# Side-chain changes in a minibinder against a bacterial zinc-binding domain-containing protein

A proline marks this site on the target, a bacterial zinc-binding domain-containing protein. Its ring lies at the start of a largely nonpolar loop, beside a strand, with arginine-rich surfaces elsewhere in the site. The starting minibinder had three helices and a long acidic tail. All structures and binding changes described here were computed from predicted interfaces, and none was measured.

Target sequence: MAIYRDGLKIPTQIWEAAAMHQVVMVACNATGCRNRAVFDPHGLWGVFWKRGWDDSFGAAARRFYCRPCSSAAQRRVKRASMTALPVAAPVTHRLPAPDERAWKRFLERHRG

Starting binder: SEEEEMRRLREAIVSLWEDYDPEMAPYIRRSVSKMNSVRILAYVLEASQRMMNGESDGGGDADADDDDDDDDDDDLIPFN

Computed backbone of the complex, before any changes:
Amino acid sequence: MAIYRDGLKIPTQIWEAAAMHQVVMVACNATGCRNRAVFDPHGLWGVFWKRGWDDSFGAAARRFYCRPCSSAAQRRVKRASMTALPVAAPVTHRLPAPDERAWKRFLERHRG
Amino acid sequence: SEEEEMRRLREAIVSLWEDYDPEMAPYIRRSVSKMNSVRILAYVLEASQRMMNGESDGGGDADADDDDDDDDDDDLIPFN
């Protein structure tokens, strides 16, 4: 559920970022790592929706792994953090397009 | 003045991003130049710092070592 700071609505879930048209940034927080990605929020919603995953940012972050760190460690390194920003940042990762009917139906039921 | 505070915030955000990710910084600069609210600019600065410090929005804690549970590795999303 979105939070409010000084009257500003801040998304805390992927669907909220999609509804507010904010990019979702994922950053690796392993020591010394600067790996990060920018996702389109609608495609990201579609992946999480199809998989049945909890899309709150805290839970969702656990579904990502940092490829460079994972290669170096020879195991999956899952030290990601997620945030939404209202900036015009270029998407760095391609995800499948979401099912548009499913998205519109979801939004109708959850917006209100 | 509010205009002076906005200018300081824009410069701080851009400087932060130029140090963190120089390829992204021009896009950040363009975006914040269109923001005319101290409230929005302050949020962008704080959210950027939290992300760079490994914190998720909404109070989610990115304490990475608490995550020894049963996640399905085959379904995970790689980044870069």
């Amino acid at each position: 559920m979105a939070i409010y700071r000084d009257g500003l609505k801040i998304p805390t879930q992927i669907w909220e970022a999609a509804a507010m048209h904010q990019v979702v940034m994922v950053a690796c927080n392993a020591t010394g790592c600067r790996n990060r990605a920018v996702f389109d929020p609608h495609g990201l919603w579609g992946v999480f929706w199809k998989r049945g995953w909890d899309d709150s940012f805290g839970a969702a972050a656990r579904r990502f792994y940092c490829r460079p760190c994972s290669s170096a460690a020879q195991r999956r390194v899952k030290r990601a953090s997620m945030t939404a920003l209202p900036v015009a940042a270029p998407v760095t990762h391609r995800l499948p397009a979401p099912d548009e009917r499913a998205w519109k139906r979801f939004l109708e039921r959850h917006r209100g | 003045s509010e205009e002076e505070e906005m200018r300081r915030l824009r410069e701080a955000i851009v400087s932060l991003w130029e140090d963190y990710d120089p390829e992204m910084a021009p896009y950040i600069r363009r975006s914040v130049s269109k923001m005319n609210s101290v409230r929005i600019l302050a949020y962008v600065l704080e959210a950027s710092q939290r992300m760079m410090n490994g914190e998720s929005d909404g109070g989610g804690d990115a304490d990475a070592d608490d995550d020894d549970d049963d996640d399905d590795d085959d379904d995970l999303i790689p980044f870069n």

Each step altered the incumbent, the best design up to that point, and was compared with it. All changes were made in the binder.

## Step 1: M35→W

M35, in the loop between the binder's second and third helices, rested against the target proline, P86. The predicted effect of M35→W on target engagement was a large reduction. The variant could not be placed reliably, perhaps because a rigid indole did not fit where flexible methionine had. M35 was retained.

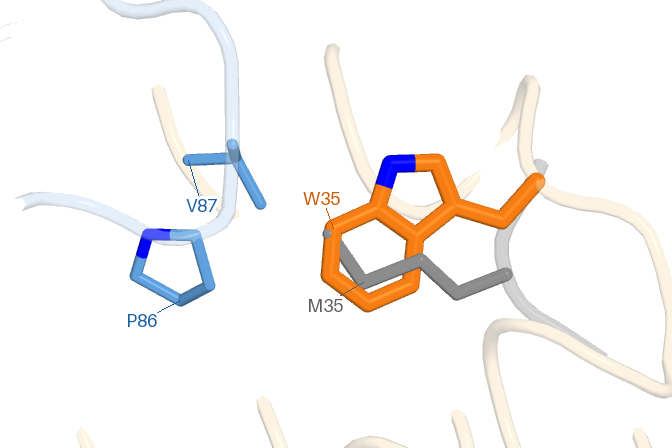
M35→W is shown near target P86 and V87, with the old side chain gray, the new one orange and target residues blue. Only one of the repeated predictions is pictured each time, with dashes for its possible hydrogen bonds; the text goes by what most predictions agree on, which may be fewer bonds.

## Step 2: M24→R

M24, in the second helix, lay against target A89 and P90. Compared with the incumbent, M24→R was predicted to reduce affinity sharply, and it was discarded. The binder shifted: R24 met target W49 and binder D21 paired with target R109, while the first helix lost contacts with target M25 and R34. A charged side chain was probably unsuited to the original nonpolar patch.

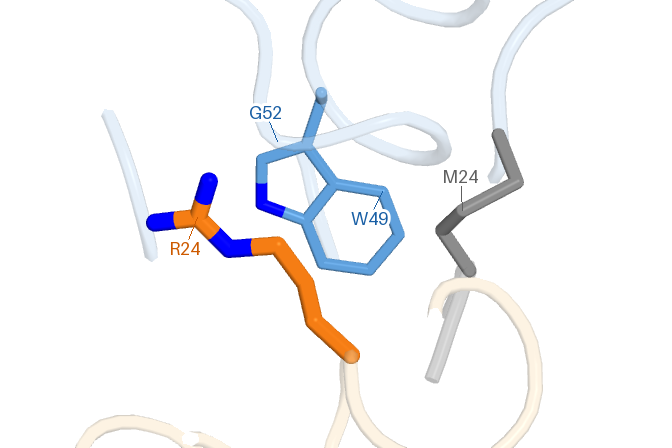
M24→R is shown with target W49 and G52, the old binder laid onto the new pose.

## Step 3: Y27→D

Y27, also in the second helix, contacted target P90. The Y27→D mutation spared predicted affinity, and the incumbent stood. Aspartate still reached P90, suggesting that an aromatic ring was dispensable here. Elsewhere, binder M24 gained contact with target V38, and binder R50 no longer lay near the like charge of target R5.

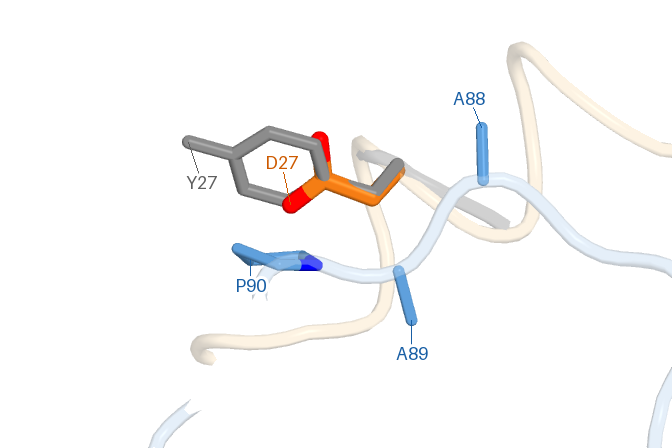
Y27→D is shown beside target A88, A89 and P90.

## Step 4: I40→L

I40, in the third helix, only grazed target L8. Modeling suggested that I40→L loosened binding greatly, so isoleucine stayed. No dependable arrangement of the complex emerged. So marginal a contact did not explain the loss, although moving the side-chain branch might have disturbed the binder's own packing.

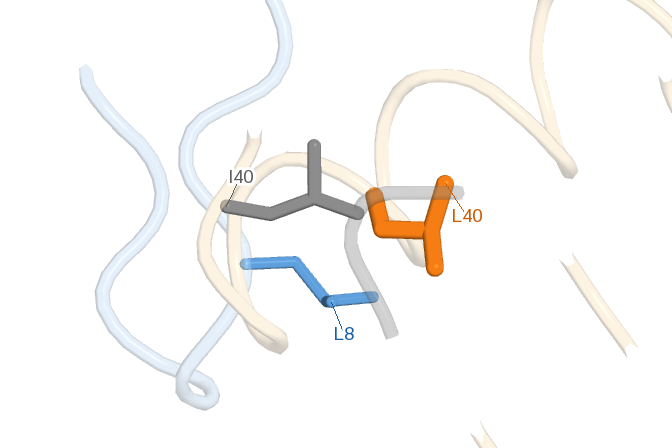
I40→L is shown next to target L8.

## Step 5: M51→F

M51, in the third helix, nestled against target M25, A27 and T83, and its backbone hydrogen-bonded to target S81. With M51→F, predicted engagement fell far below the incumbent's, and the change was dropped. The variant's position on the target was uncertain. A flat ring may have been unable to follow a strand surface that suited unbranched methionine.

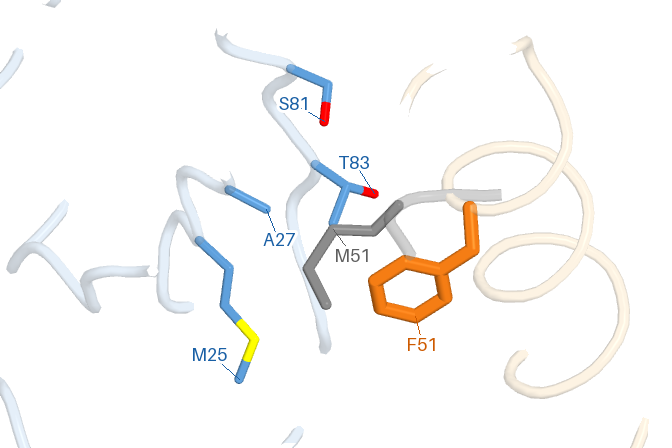
M51→F is shown with target M25, A27, S81 and T83, the variant laid onto the earlier pose.

## Step 6: S31→Q and S48→T

S31, in the second helix, touched target V87 and hydrogen-bonded to the backbone of target A88; S48, in the third, brushed target L85. Together, S31→Q and S48→T were predicted to reduce affinity severely, and neither was kept. No credible binding geometry resulted. Both added bulk and may have crowded the interface, but their effects could not be separated.

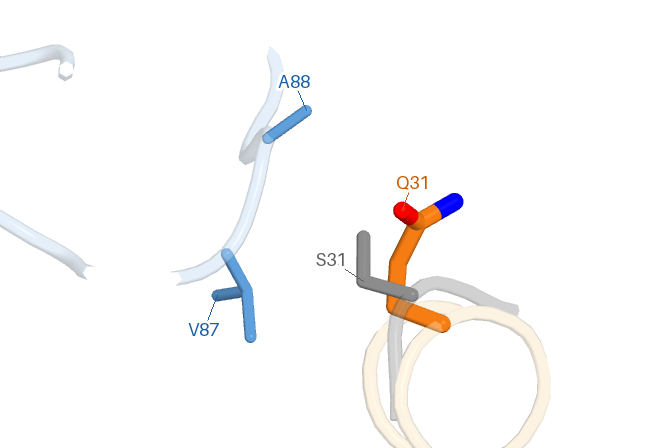
S31→Q is shown beside target V87 and A88.

## Step 7: S56→M

S56, in the loop after the third helix, contacted target F57 and hydrogen-bonded to the backbone of target M82. The S56→M mutation badly compromised predicted affinity and was rejected. The complex was left poorly defined. Methionine lacks a good hydrogen-bonding group, so it probably could not replace serine's link to the target backbone.

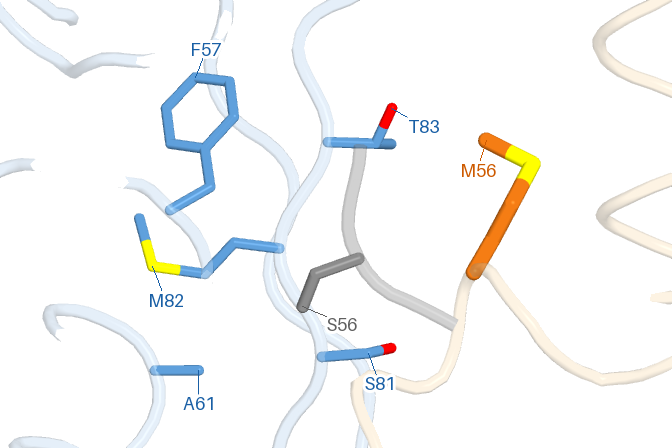
S56→M is shown with target F57, S81 and M82, the variant laid onto the earlier pose.

## Step 8: W17→D

W17, in the first helix, leaned on target M25. The calculation suggested that W17→D loosened binding markedly, and tryptophan remained. The binder had no trustworthy placement. A short carboxylate presumably could not cover the methionine as the broad indole had, and burying its charge would be costly.

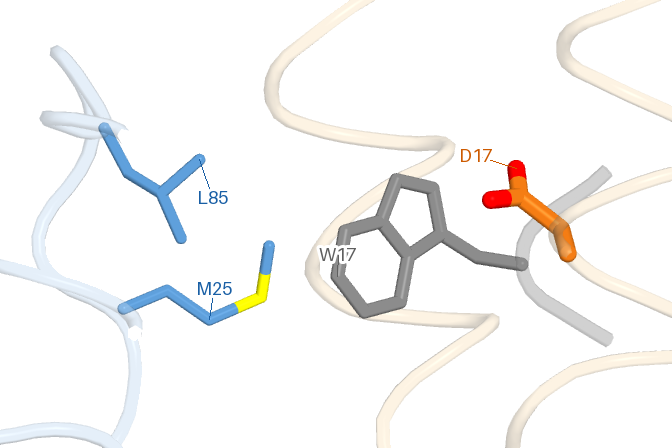
W17→D is shown near target M25 and L85.

## Step 9: V44→A

V44, in the third helix, pressed against target P86. The computed effect of V44→A was a steep drop in engagement, leaving the incumbent in place. No well-supported complex was obtained. Removing valine's methyl groups may have opened a gap beside the proline ring.

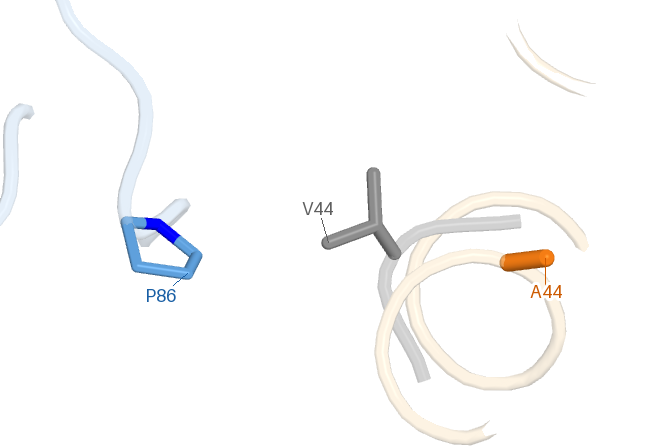
V44→A is shown against target P86, the variant laid onto the earlier pose.

## Step 10: M24→V and A62→T

M24 covered target A89 and P90, whereas A62, in the tail, scarcely reached target A80. The combination of M24→V and A62→T was predicted to reduce affinity greatly and was set aside. Its binding mode was unresolved. Valine is shorter than methionine and less favorable in helices, but the threonine could also have been responsible.

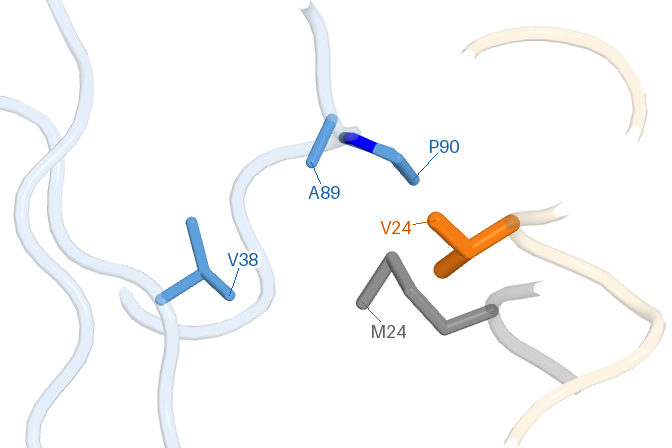
M24→V is shown with target V38, A89 and P90.

## Step 11: E46→A

E46, in the third helix, formed a salt bridge with target R5. The E46→A mutation heavily compromised predicted affinity, so glutamate was retained. The variant could not be positioned with confidence. Alanine offered no countercharge to R5, the likeliest cause of the loss.

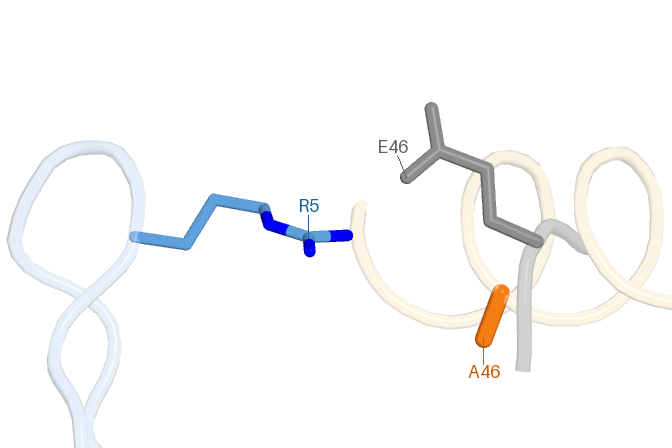
E46→A is shown opposite target R5, the variant laid onto the earlier pose.

## Step 12: S56→N

S56 lay against target F57 and hydrogen-bonded to the target's M82 backbone. The modeled complex suggested that S56→N tightened binding, and this variant became the incumbent. N56 kept the bond to M82 and contacted target G58 and S81, although binder D57 lost its backbone pairing with M82. Unlike methionine, the compact amide apparently added contact while preserving serine's polar role.

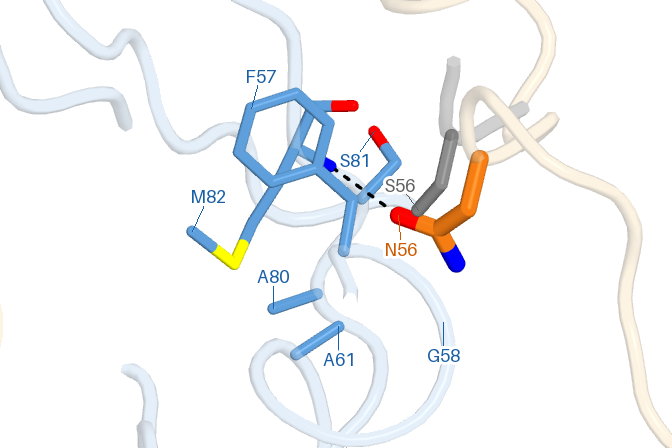
S56→N is shown among target F57, G58, S81 and M82.

## Step 13: I28→M

I28, in the second helix, sat against target V87. Predicted engagement with I28→M was far weaker than the incumbent's, and the change was not adopted. No convincing placement was found. Both residues are hydrophobic, so isoleucine's compact, branched shape may have mattered.

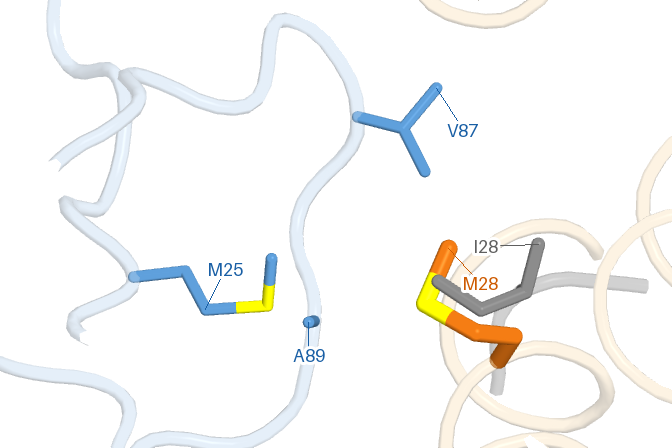
I28→M is shown near target M25, V87 and A89.

## Step 14: R39→Q

R39, in the third helix, contacted target D6 and L8 and hydrogen-bonded to the D6 backbone. R39→Q was predicted to reduce affinity substantially and was discarded. The orientation of the binder became uncertain. Glutamine, shorter and neutral, may have failed to reach that backbone or to complement the nearby aspartate.

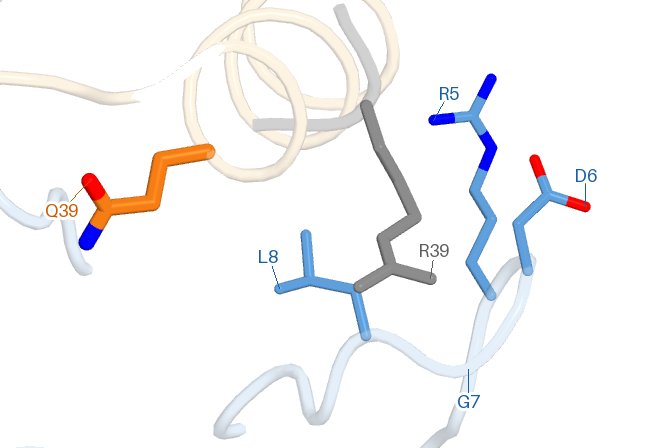
R39→Q is shown with target R5, D6, G7 and L8, the variant laid onto the earlier pose.

## Step 15: E46→Q and E55→Y

E46 paired with target R5, while E55, in the loop after the third helix, skimmed target S81 and M82. Together, E46→Q and E55→Y strongly compromised predicted affinity, and the incumbent stood. No reliable complex was produced. Loss of the salt bridge would agree with the E46→A result, but the tyrosine's contribution was unknown.

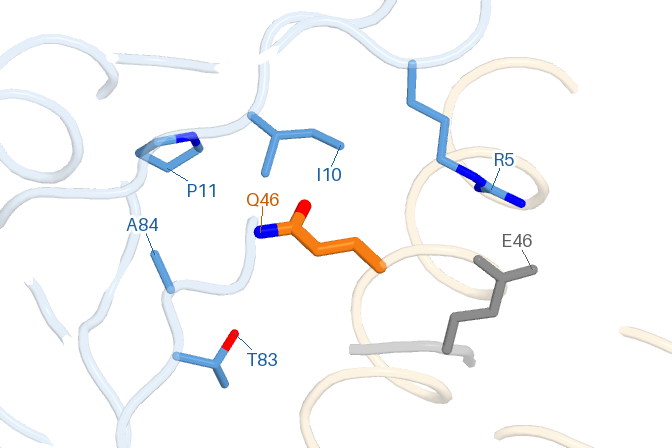
E46→Q is shown with target R5, I10 and T83, the variant laid onto the earlier pose.

## Step 16: D73→T

D73, in the acidic tail, hydrogen-bonded through its backbone to target R76. The modeled complex suggested that D73→T left binding essentially unchanged, and it was not carried forward. T73 lay against R76 instead, and binder I40 gained contact with target L8. The charge at this tail position seemed to matter little.

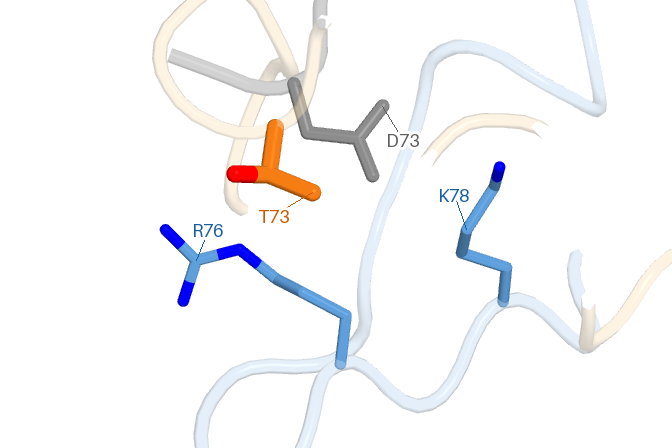
D73→T is shown beside target R76 and K78.

## Step 17: Y20→F

Y20, in the first helix, rested on target R34 and hydrogen-bonded to it through the backbone. The predicted effect of Y20→F on engagement was a large reduction, so tyrosine stayed. The variant had no dependable position on the target. Only a hydroxyl had been removed, and the known contacts did not explain its importance.

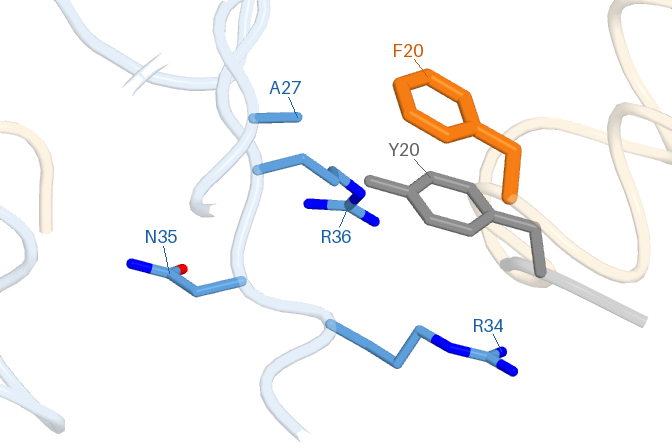
Y20→F is shown with target R34, N35 and R36, the variant laid onto the earlier pose.

## Step 18: D57→A

Binder D57, next to N56, hydrogen-bonded to target T83. Compared with the incumbent, D57→A was predicted to enhance affinity, and it was carried forward. A57 gave up that bond but settled against target F57 and T83 and restored backbone pairing with target M82. Removing a charge beside the phenylalanine may have let the loop lie closer to the strand.

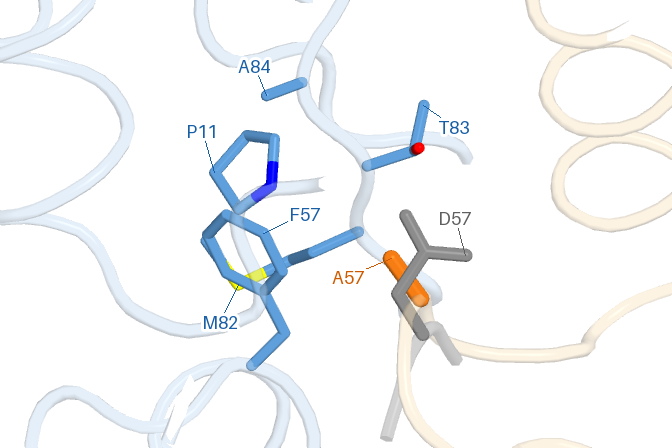
D57→A is shown with target F57, M82 and T83.

## Step 19: A57→Q and F79→N

A57 contacted target F57 and T83 and paired with the M82 backbone. F79, near the tail's end, was embedded among target residues including V26, A27, F64 and Y65, with backbone bonds to N35, Y65 and R67. Together, A57→Q and F79→N boosted predicted affinity, and both were kept.

Q57 retained alanine's contacts, reached target I10, and hydrogen-bonded to target T83 and the P11 backbone. N79 only brushed target N35, R67 and P68, while binder D75 lost contacts with target R51 and W53, and binder L76 with target R63. Glutamine's added bonds may have outweighed these losses, but neither change was tested alone.

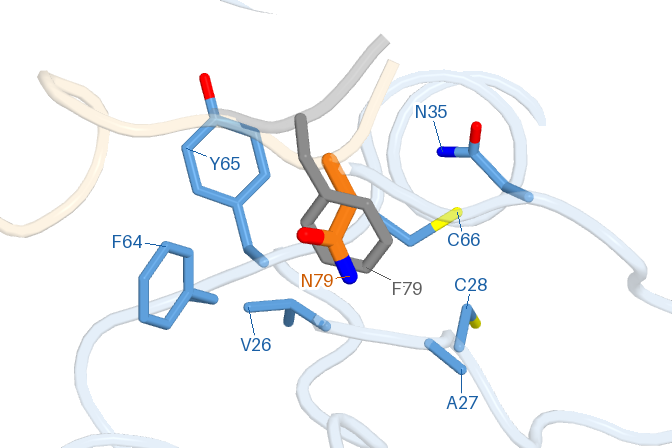
F79→N is shown with target V26, A27, N35, F64 and Y65.

## The resulting design

The best design overall came from step 19 and differed from the start by S56→N, D57→Q and F79→N. It was predicted to bind far better than the starting binder, with a confidently modeled interface.

Final binder: SEEEEMRRLREAIVSLWEDYDPEMAPYIRRSVSKMNSVRILAYVLEASQRMMNGENQGGGDADADDDDDDDDDDDLIPNN

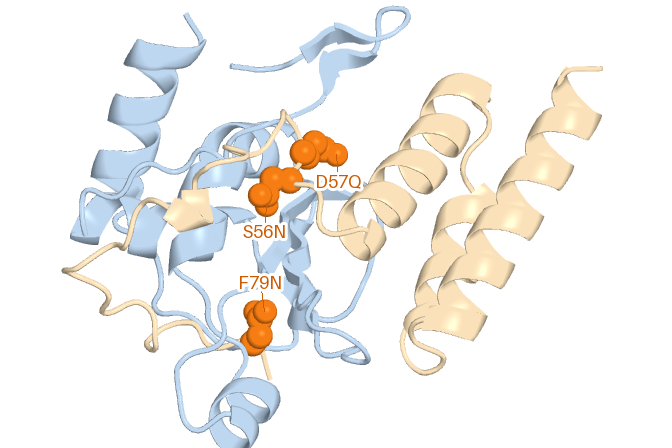
The final complex is shown with the target pale blue, the binder pale orange and the side chains that differ from the start as orange spheres.

## What the predictions favored

The predictions favored closely fitted nonpolar side chains along the target's P86–P90 loop: binder M35 and V44 at P86, I28 at V87 and M24 at A89. Binder W17 and M51 were preferred against target M25. Around this surface, they favored an acid at binder position 46 for target R5, arginine at 39 for target D6, and tyrosine at 20 beside target R34. Along the target's M82–T83 strand, they favored a compact hydrogen-bonding residue at 56, best asparagine, and a neutral one at 57, either alanine or, as tested with N79, glutamine.

The results argued against enlarging 35 or 51 to aromatics, trimming 44, placing charge at 17 or 24, or neutralizing 39 or 46. Even the conservative swaps I40→L, I28→M and Y20→F were strongly disfavored. Positions 27 and 73 tolerated the changes tried, and the tail's embedded phenylalanine was not needed in the best predicted complex.